A binder at this site has to cover exposed aromatic and aliphatic side chains while also accommodating several arginines and supplying hydrogen bonds to any polar groups it buries. The target is a C40 family peptidase from Thermomonosporaceae, possibly a single domain of it, and the binder is a helical miniprotein of 68 residues. All structures and outcomes here are computed predictions, not measurements.

Target sequence: MTARDQAAQAVRFAYRQRGKPYRWGGTGPHGYDCSGLVQRAWRSAGVYIPRVARSQYRRIHKKVRRSRLRSGDLIFFHGFGHVGMYVGNGRFIHSPRAGKTVRVVPLRGHYARSMVGAVRPTRPHAWRGRRHLVPHQDLRRPTTTEEPLLPGAPCLDPTADSTAPGAGLDLPDGELFDCA

Starting binder: MSEKIKELFSEFMEKEMPHASDYEAQSAAEVLEIEENNLEVDPEDLKDYNAGLEVYLKFKEWLKEKFQ

Predicted starting complex, target first:
Amino acid sequence: MTARDQAAQAVRFAYRQRGKPYRWGGTGPHGYDCSGLVQRAWRSAGVYIPRVARSQYRRIHKKVRRSRLRSGDLIFFHGFGHVGMYVGNGRFIHSPRAGKTVRVVPLRGHYARSMVGAVRPTRPHAWRGRRHLVPHQDLRRPTTTEEPLLPGAPCLDPTADSTAPGAGLDLPDGELFDCA
Amino acid sequence: MSEKIKELFSEFMEKEMPHASDYEAQSAAEVLEIEENNLEVDPEDLKDYNAGLEVYLKFKEWLKEKFQ
Repeated sequence: MTARDQAAQAVRFAYRQRGKPYRWGGTGPHGYDCSGLVQRAWRSAGVYIPRVARSQYRRIHKKVRRSRLRSGDLIFFHGFGHVGMYVGNGRFIHSPRAGKTVRVVPLRGHYARSMVGAVRPTRPHAWRGRRHLVPHQDLRRPTTTEEPLLPGAPCLDPTADSTAPGAGLDLPDGELFDCA
Repeated sequence: MSEKIKELFSEFMEKEMPHASDYEAQSAAEVLEIEENNLEVDPEDLKDYNAGLEVYLKFKEWLKEKFQ
């Protein structure tokens, strides 16, 4: 299966998810969060990508300029907390936020202004994300977690790298991103 | 059965973690997948795994209470 065939398969899968609700932590089949949708779509093409949106951007090495977007490319918004998949003709598909459904929208206006990067998932050997051994059998951690859930973790909220307090993107003709 | 666990996880996140960020929810969903499928954690993703572990453990406690 060629890279173009894999991207087409991922796009076809994502299109079949239209109308399904946003679900916190969702990876399907009945609902998705933003990164769960695109992860499941690329998995359907035999391509593993990370579960967490900002790690999808960090770990997928092929960065793509907006002018070079192709179907299947992942598009990231505000602080890399929100992600969608380009489907051609200036449009992308995503699971936007609680209370909304998977949908295709134009990459224009607030979406275009809030876009912070894009990546192209490629064949597994070009992607560095390998699962490696960590002793997961011991779910009891030491007395303290060395990496606690700190509020300062990057991109916990798609609006987090703006200084304005915001519950998400407020788009007049588009979808709001909601990371919380 | 794994579909049921995913549904319960989403219910837990919505009902018990209303203030969780996408990062926390996404990270905990990763822990769920790892633990339910006996996968290994990629060392490059350890920070994300640790960020989701506490939420995942709360989910497991919530399951015990719900079904015990």

Each trial alters the working design, meaning the best one so far. Residues belong to the binder unless labelled as the target's.

## Trial 1: Positions 22 and 40

True or false: Asp22→Asn with Glu40→Pro strengthens binding.

Result: True, predicted binding improves, and both swaps enter the working design. In helix 2, residue 22 trades a hydrogen bond to target Tyr22 for one to the backbone of target Gly81. Loop residue 40 leaves target His132 and only grazes its new neighbours. The binder also shifts, as in most trials, and neither swap can take sole credit.

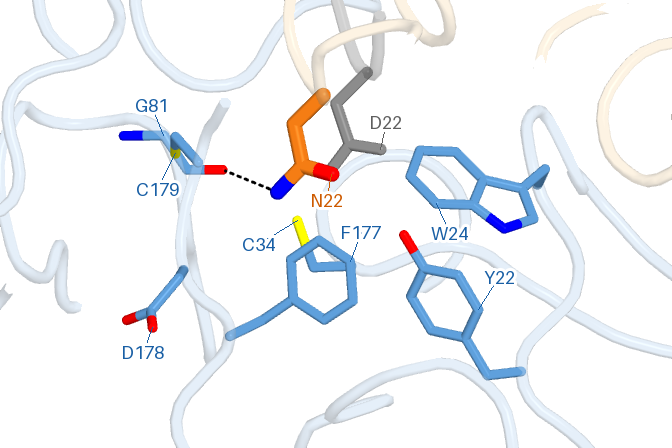
Asp22→Asn, with the old side chain gray, the new one orange, and target residues including Tyr22 and Gly81 blue. Only one of the repeated predictions is pictured each time, with dashes for its possible hydrogen bonds; some don't hold up in repeat predictions, and the text doesn't count them.

## Trial 2: Positions 14 and 22

What is the expected affinity change for Glu14→Lys with Asn22→Gly?

Result: A decrease. In helix 1, residue 14 loses its salt bridge to target Arg23 and its contact with target Trp24. Gly22 bonds backbone to backbone with target Cys179, replacing the link to target Gly81. Either loss could matter.

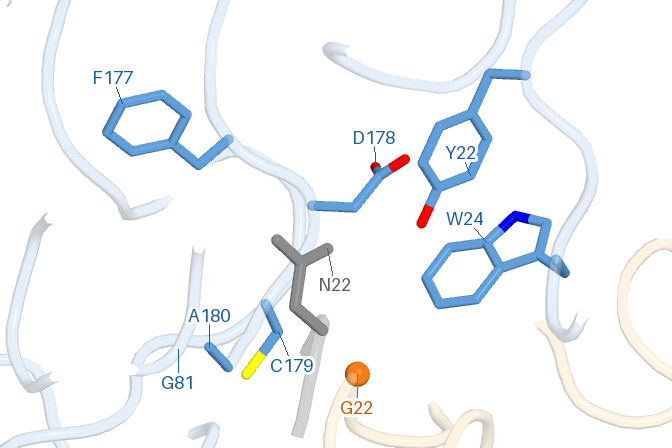
Asn22→Gly near target Gly81 and Cys179.

## Trial 3: Positions 24 and 51

Is predicted binding preserved, improved, or reduced following Glu24→Leu and Ala51→Trp?

Result: Reduced. Neither original residue holds a steady contact, nor does Leu24. Trp51 in helix 3 reaches target Leu149, but Glu44 and Asp48 in that helix lose contacts, perhaps because the bulky ring repositions it.

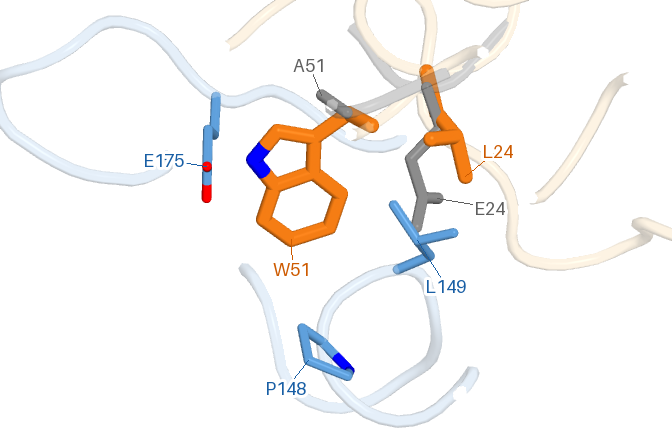
Ala51→Trp and Glu24→Leu near target Leu149 and Glu175, with the old binder overlaid on the new pose.

## Trial 4: Positions 21 and 29

What happens to binding when the binder carries Ser21→Tyr and Ala29→Glu?

Result: Predicted binding deteriorates sharply. Loop residue Tyr21 adds contact with target Leu150, while Glu29 in helix 2 stays against target Gly25 and gains a salt bridge to target Arg51. Glu33 loses its bridge to target Arg43, but the contacts do not explain so large a drop.

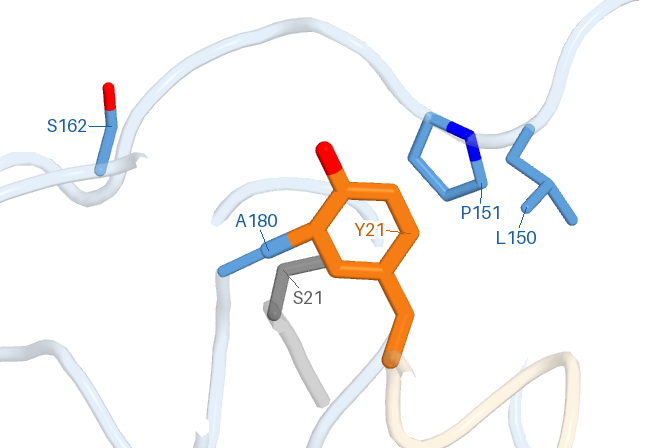
Ser21→Tyr near target Leu150 and Ala180.

## Trial 5: Positions 10 and 40

True or false: Ser10→Gln with Pro40→Glu strengthens binding.

Result: False; modelled binding weakens. Gln10 keeps serine's hydrogen bond to the backbone of target Trp24, and Glu40 rests against target Leu133. Phe9 loses target Gly25, suggesting that helix 1 sits less well.

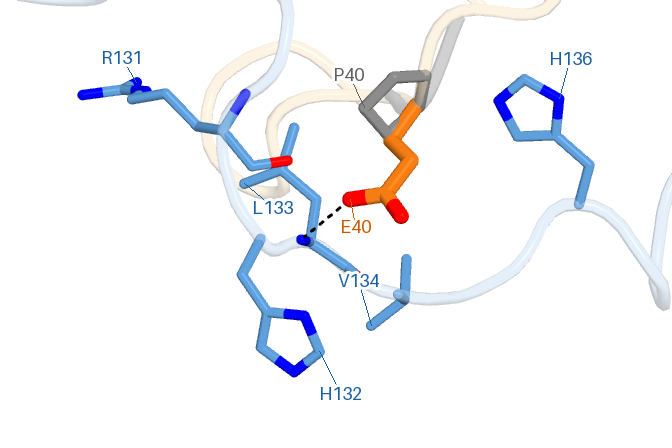
Pro40→Glu near target Leu133 and Val134, with the old binder overlaid on the new pose.

## Trial 6: Positions 7 and 23

What affinity change is expected for Glu7→Gly with Tyr23→Ser?

Result: A decrease. Tyr23 in helix 2 lies against target Val52 and Arg54, which the small serine scarcely reaches. Gly7 gives up a faint contact with target Arg23 and may also loosen helix 1.

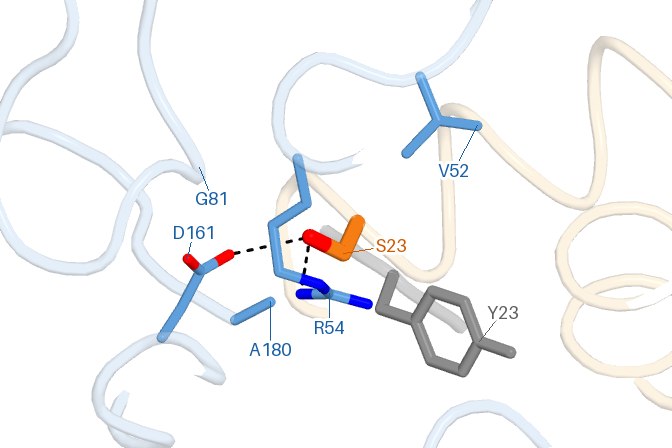
Tyr23→Ser near target Val52 and Arg54.

## Trial 7: Positions 20 and 26

Is binding preserved, improved, or reduced following Ala20→Met and Gln26→Asn?

Result: Greatly reduced in the prediction. Beforehand, loop residue Ala20 grazes target Trp24, while Gln26 in helix 2 contacts target Val52 and hydrogen-bonds to the backbone of target Ala53. Asparagine may lack that reach, but the variant cannot be placed reliably, so its contacts are unknown.

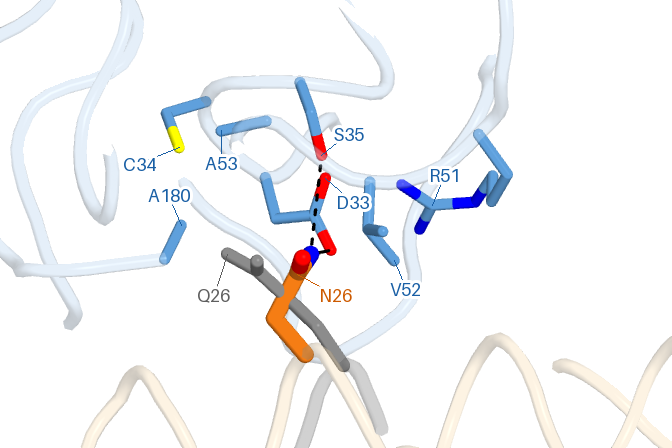
Gln26→Asn near target Val52 and Ala53.

## Trial 8: Positions 26 and 38

What happens to binding with Gln26→Tyr and Asn38→Tyr?

Result: Computed binding deteriorates severely, again without a trustworthy placement. Loop residue Asn38 has no stable contact to lose, so suspicion falls on position 26, where a rigid ring may not reproduce glutamine's fit.

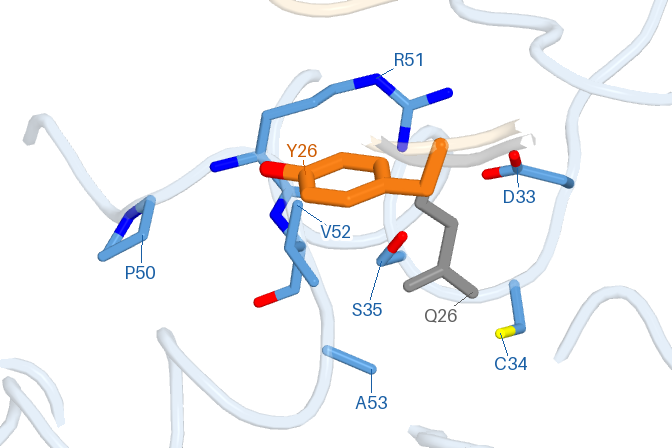
Gln26→Tyr near target Val52 and Ala53, with the variant overlaid on the earlier pose.

## Trial 9: Positions 14 and 51

True or false: Glu14→Lys with Ala51→Lys strengthens binding.

Result: False; predicted binding is essentially unchanged, and the working design stays. Residue 14 loses its salt bridge to target Arg23, while residue 51 remains unengaged. New contacts from Ile34, Glu35 and Leu39 to target His136 may offset losses along helix 1.

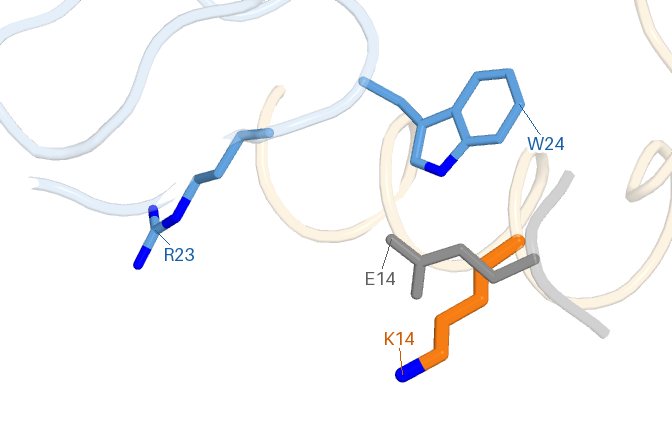
Glu14→Lys near target Arg23 and Trp24.

## Trial 10: Positions 49 and 54

What is the expected affinity change for Tyr49→Gln with Glu54→Asn?

Result: A decrease. In helix 3, residue 49 moves from target Pro142 to target Leu139, and residue 54 has no lasting contact either way. Aromatic rings pair well with proline, so losing that pairing is a plausible cost.

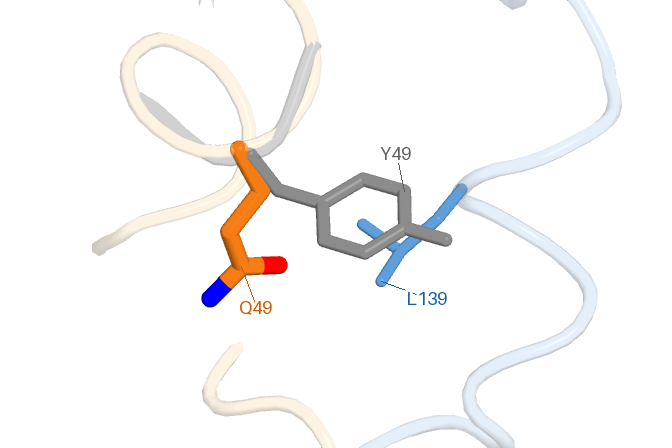
Tyr49→Gln near target Leu139, with the old binder overlaid on the new pose.

## Trial 11: Positions 5 and 10

Is predicted binding preserved, improved, or reduced following Ile5→Leu and Ser10→Asp?

Result: Improved, and both swaps join the working design. Asp10 keeps the hydrogen bond to the backbone of target Trp24 and puts a complementary charge beside target Arg23. Phe9 and Glu14 gain interactions with target Trp24. Residue 5 makes no steady contact before or after, but could act through helix packing.

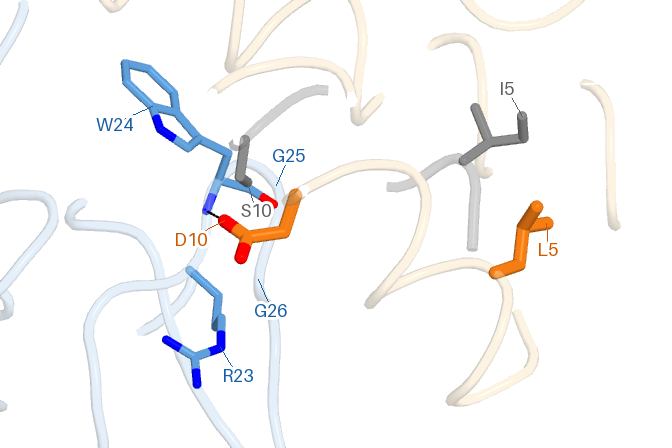
Ser10→Asp and Ile5→Leu with target Arg23 and Trp24.

## Trial 12: Positions 10 and 30

What happens to binding when the binder carries Asp10→Ser and Glu30→Leu?

Result: Modelled binding stays about level, and neither swap is kept. Ser10 retains the backbone hydrogen bond but lacks the charge. Leu30 in helix 2 lies against target Arg51, as glutamate does. The swaps may both be neutral, or may cancel.

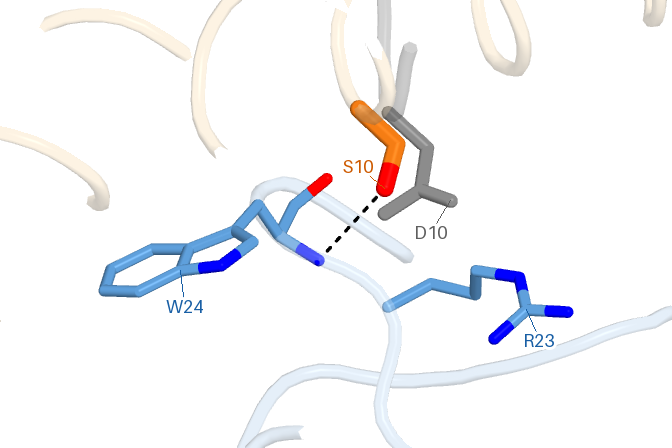
Asp10→Ser near target Arg23 and Trp24.

## Trial 13: Positions 14 and 25

True or false: Glu14→His with Ala25→Arg strengthens binding.

Result: False; predicted binding gets much weaker. Both positions still touch target Trp24, but residue 14 loses its hydrogen bond there. Arg25 in helix 2 gains a salt bridge to target Asp178, yet may be too bulky where alanine sits against the tryptophan.

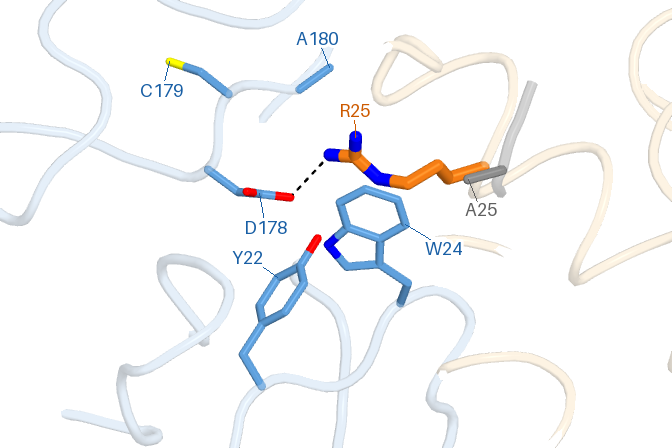
Ala25→Arg near target Trp24 and Asp178.

## Trial 14: Positions 24 and 30

What affinity change is expected for Glu24→Ile with Glu30→Leu?

Result: An increase, and the working design takes both. Leu30 keeps contact with target Arg51 and adds target Val52, while residue 24, previously unengaged, brushes target Leu149. Nonpolar side chains plausibly suit these aliphatic partners better than carboxylates do.

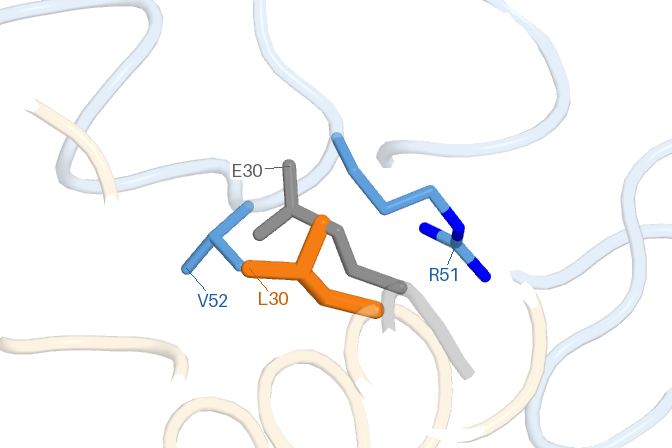
Glu30→Leu near target Arg51 and Val52.

## Trial 15: Positions 23 and 41

Is computed binding preserved, improved, or reduced following Tyr23→Leu and Val41→Leu?

Result: Greatly reduced. Residue 23 gives up target Val52, Arg54 and Asp178 for target Gly81. Loop residue 41 loses its backbone hydrogen bond to target Val134, and Asp10 its salt bridge to target Arg23. The disruption appears to spread across the interface.

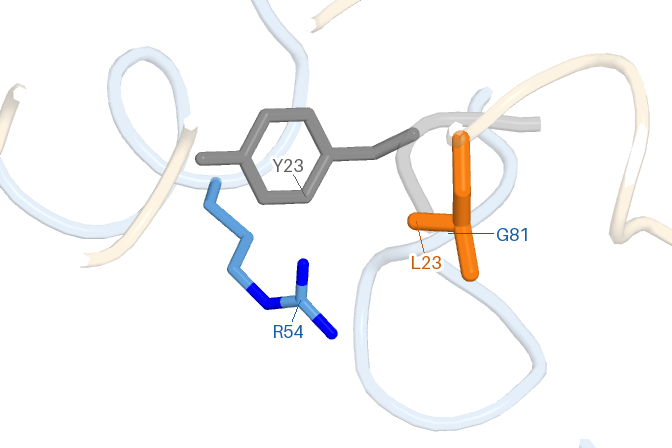
Tyr23→Leu near target Arg54 and Gly81, with the old binder overlaid on the new pose.

## Trial 16: Positions 40 and 50

What happens to binding with Pro40→Met and Asn50→Trp?

Result: Predicted binding stays about level, so neither is kept. Glancing contacts become fuller ones, with Met40 along target Leu133 to Pro135 and Trp50 of helix 3 along target Leu139 to Pro142. Glu35 loses its salt bridge to target Arg140, possibly cancelling the gain.

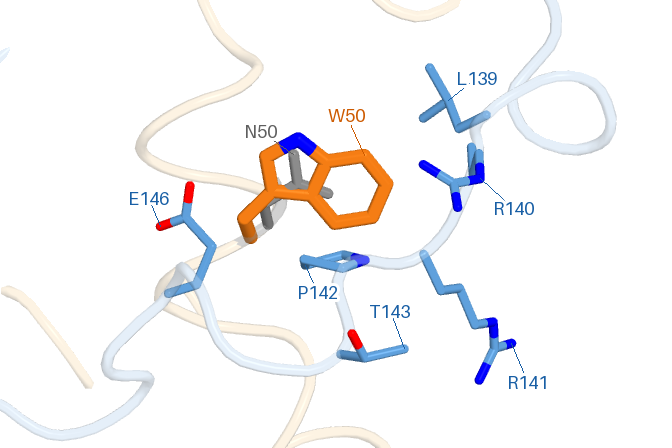
Asn50→Trp near target Leu139, Arg140, Arg141 and Pro142.

## Trial 17: Positions 14 and 45

True or false: Glu14→Lys with Asp45→Ala strengthens binding.

Result: False; modelled binding is essentially unchanged, and the working design stands. Residue 14 loses its hydrogen bond to target Trp24, and residue 45 in helix 3 its salt bridge to target Arg59. Asp42 also pairs with that arginine, which may cushion the loss.

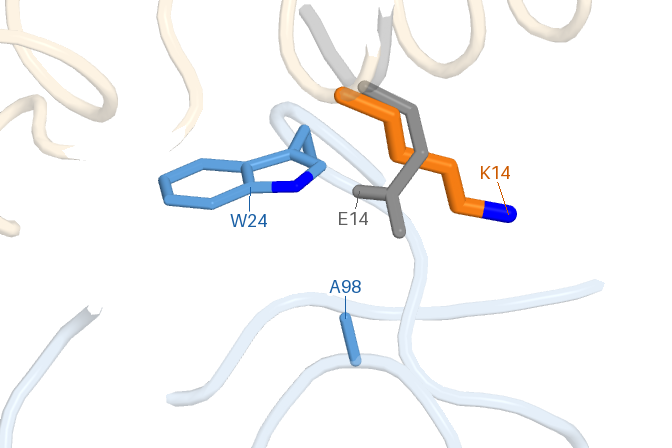
Glu14→Lys near target Trp24 and Ala98.

## The final design

The best design comes from trial 14 and carries Ile5→Leu, Ser10→Asp, Asp22→Asn, Glu24→Ile, Glu30→Leu and Glu40→Pro. It is predicted to bind far better than the start, with a confidently modelled interface.

Final sequence: MSEKLKELFDEFMEKEMPHASNYIAQSAALVLEIEENNLPVDPEDLKDYNAGLEVYLKFKEWLKEKFQ

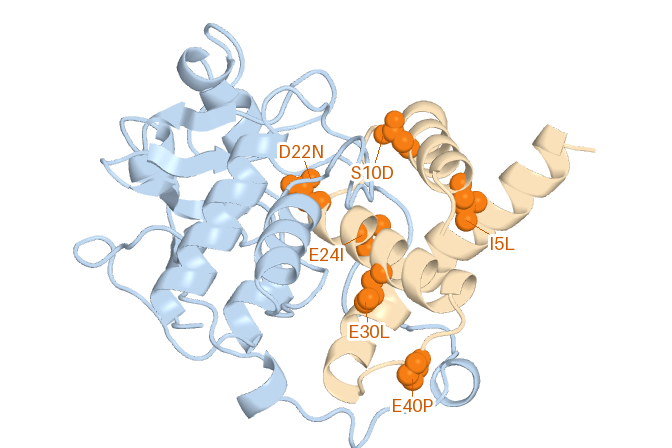
The final complex, with the target pale blue, the binder pale orange, and side chains that differ from the start as orange spheres.

## What this target wants

Because the swaps come in pairs, preferences at single positions are inferences. The predictions favor surrounding target Trp24 and Gly25 with hydrophobic Phe9 and Met13 and small Ala25 and Ala29, with Asp10 beside target Arg23. Around target Val52, they favor aromatic Tyr23, aliphatic Leu30, and Gln26, which, like Asn22, hydrogen-bonds to the target backbone. Farther along, acidic side chains face target Arg59, the backbone of Val41 pairs with target Val134, and position 40 appears to prefer proline or methionine to glutamate. Position 14 can tolerate lysine.

The predictions argue against replacing Tyr23 or Gln26, and against long charged side chains at positions 25 and 29. They also discourage adding bulk merely to gain contacts: neither variant with a new tryptophan in helix 3 improves predicted binding.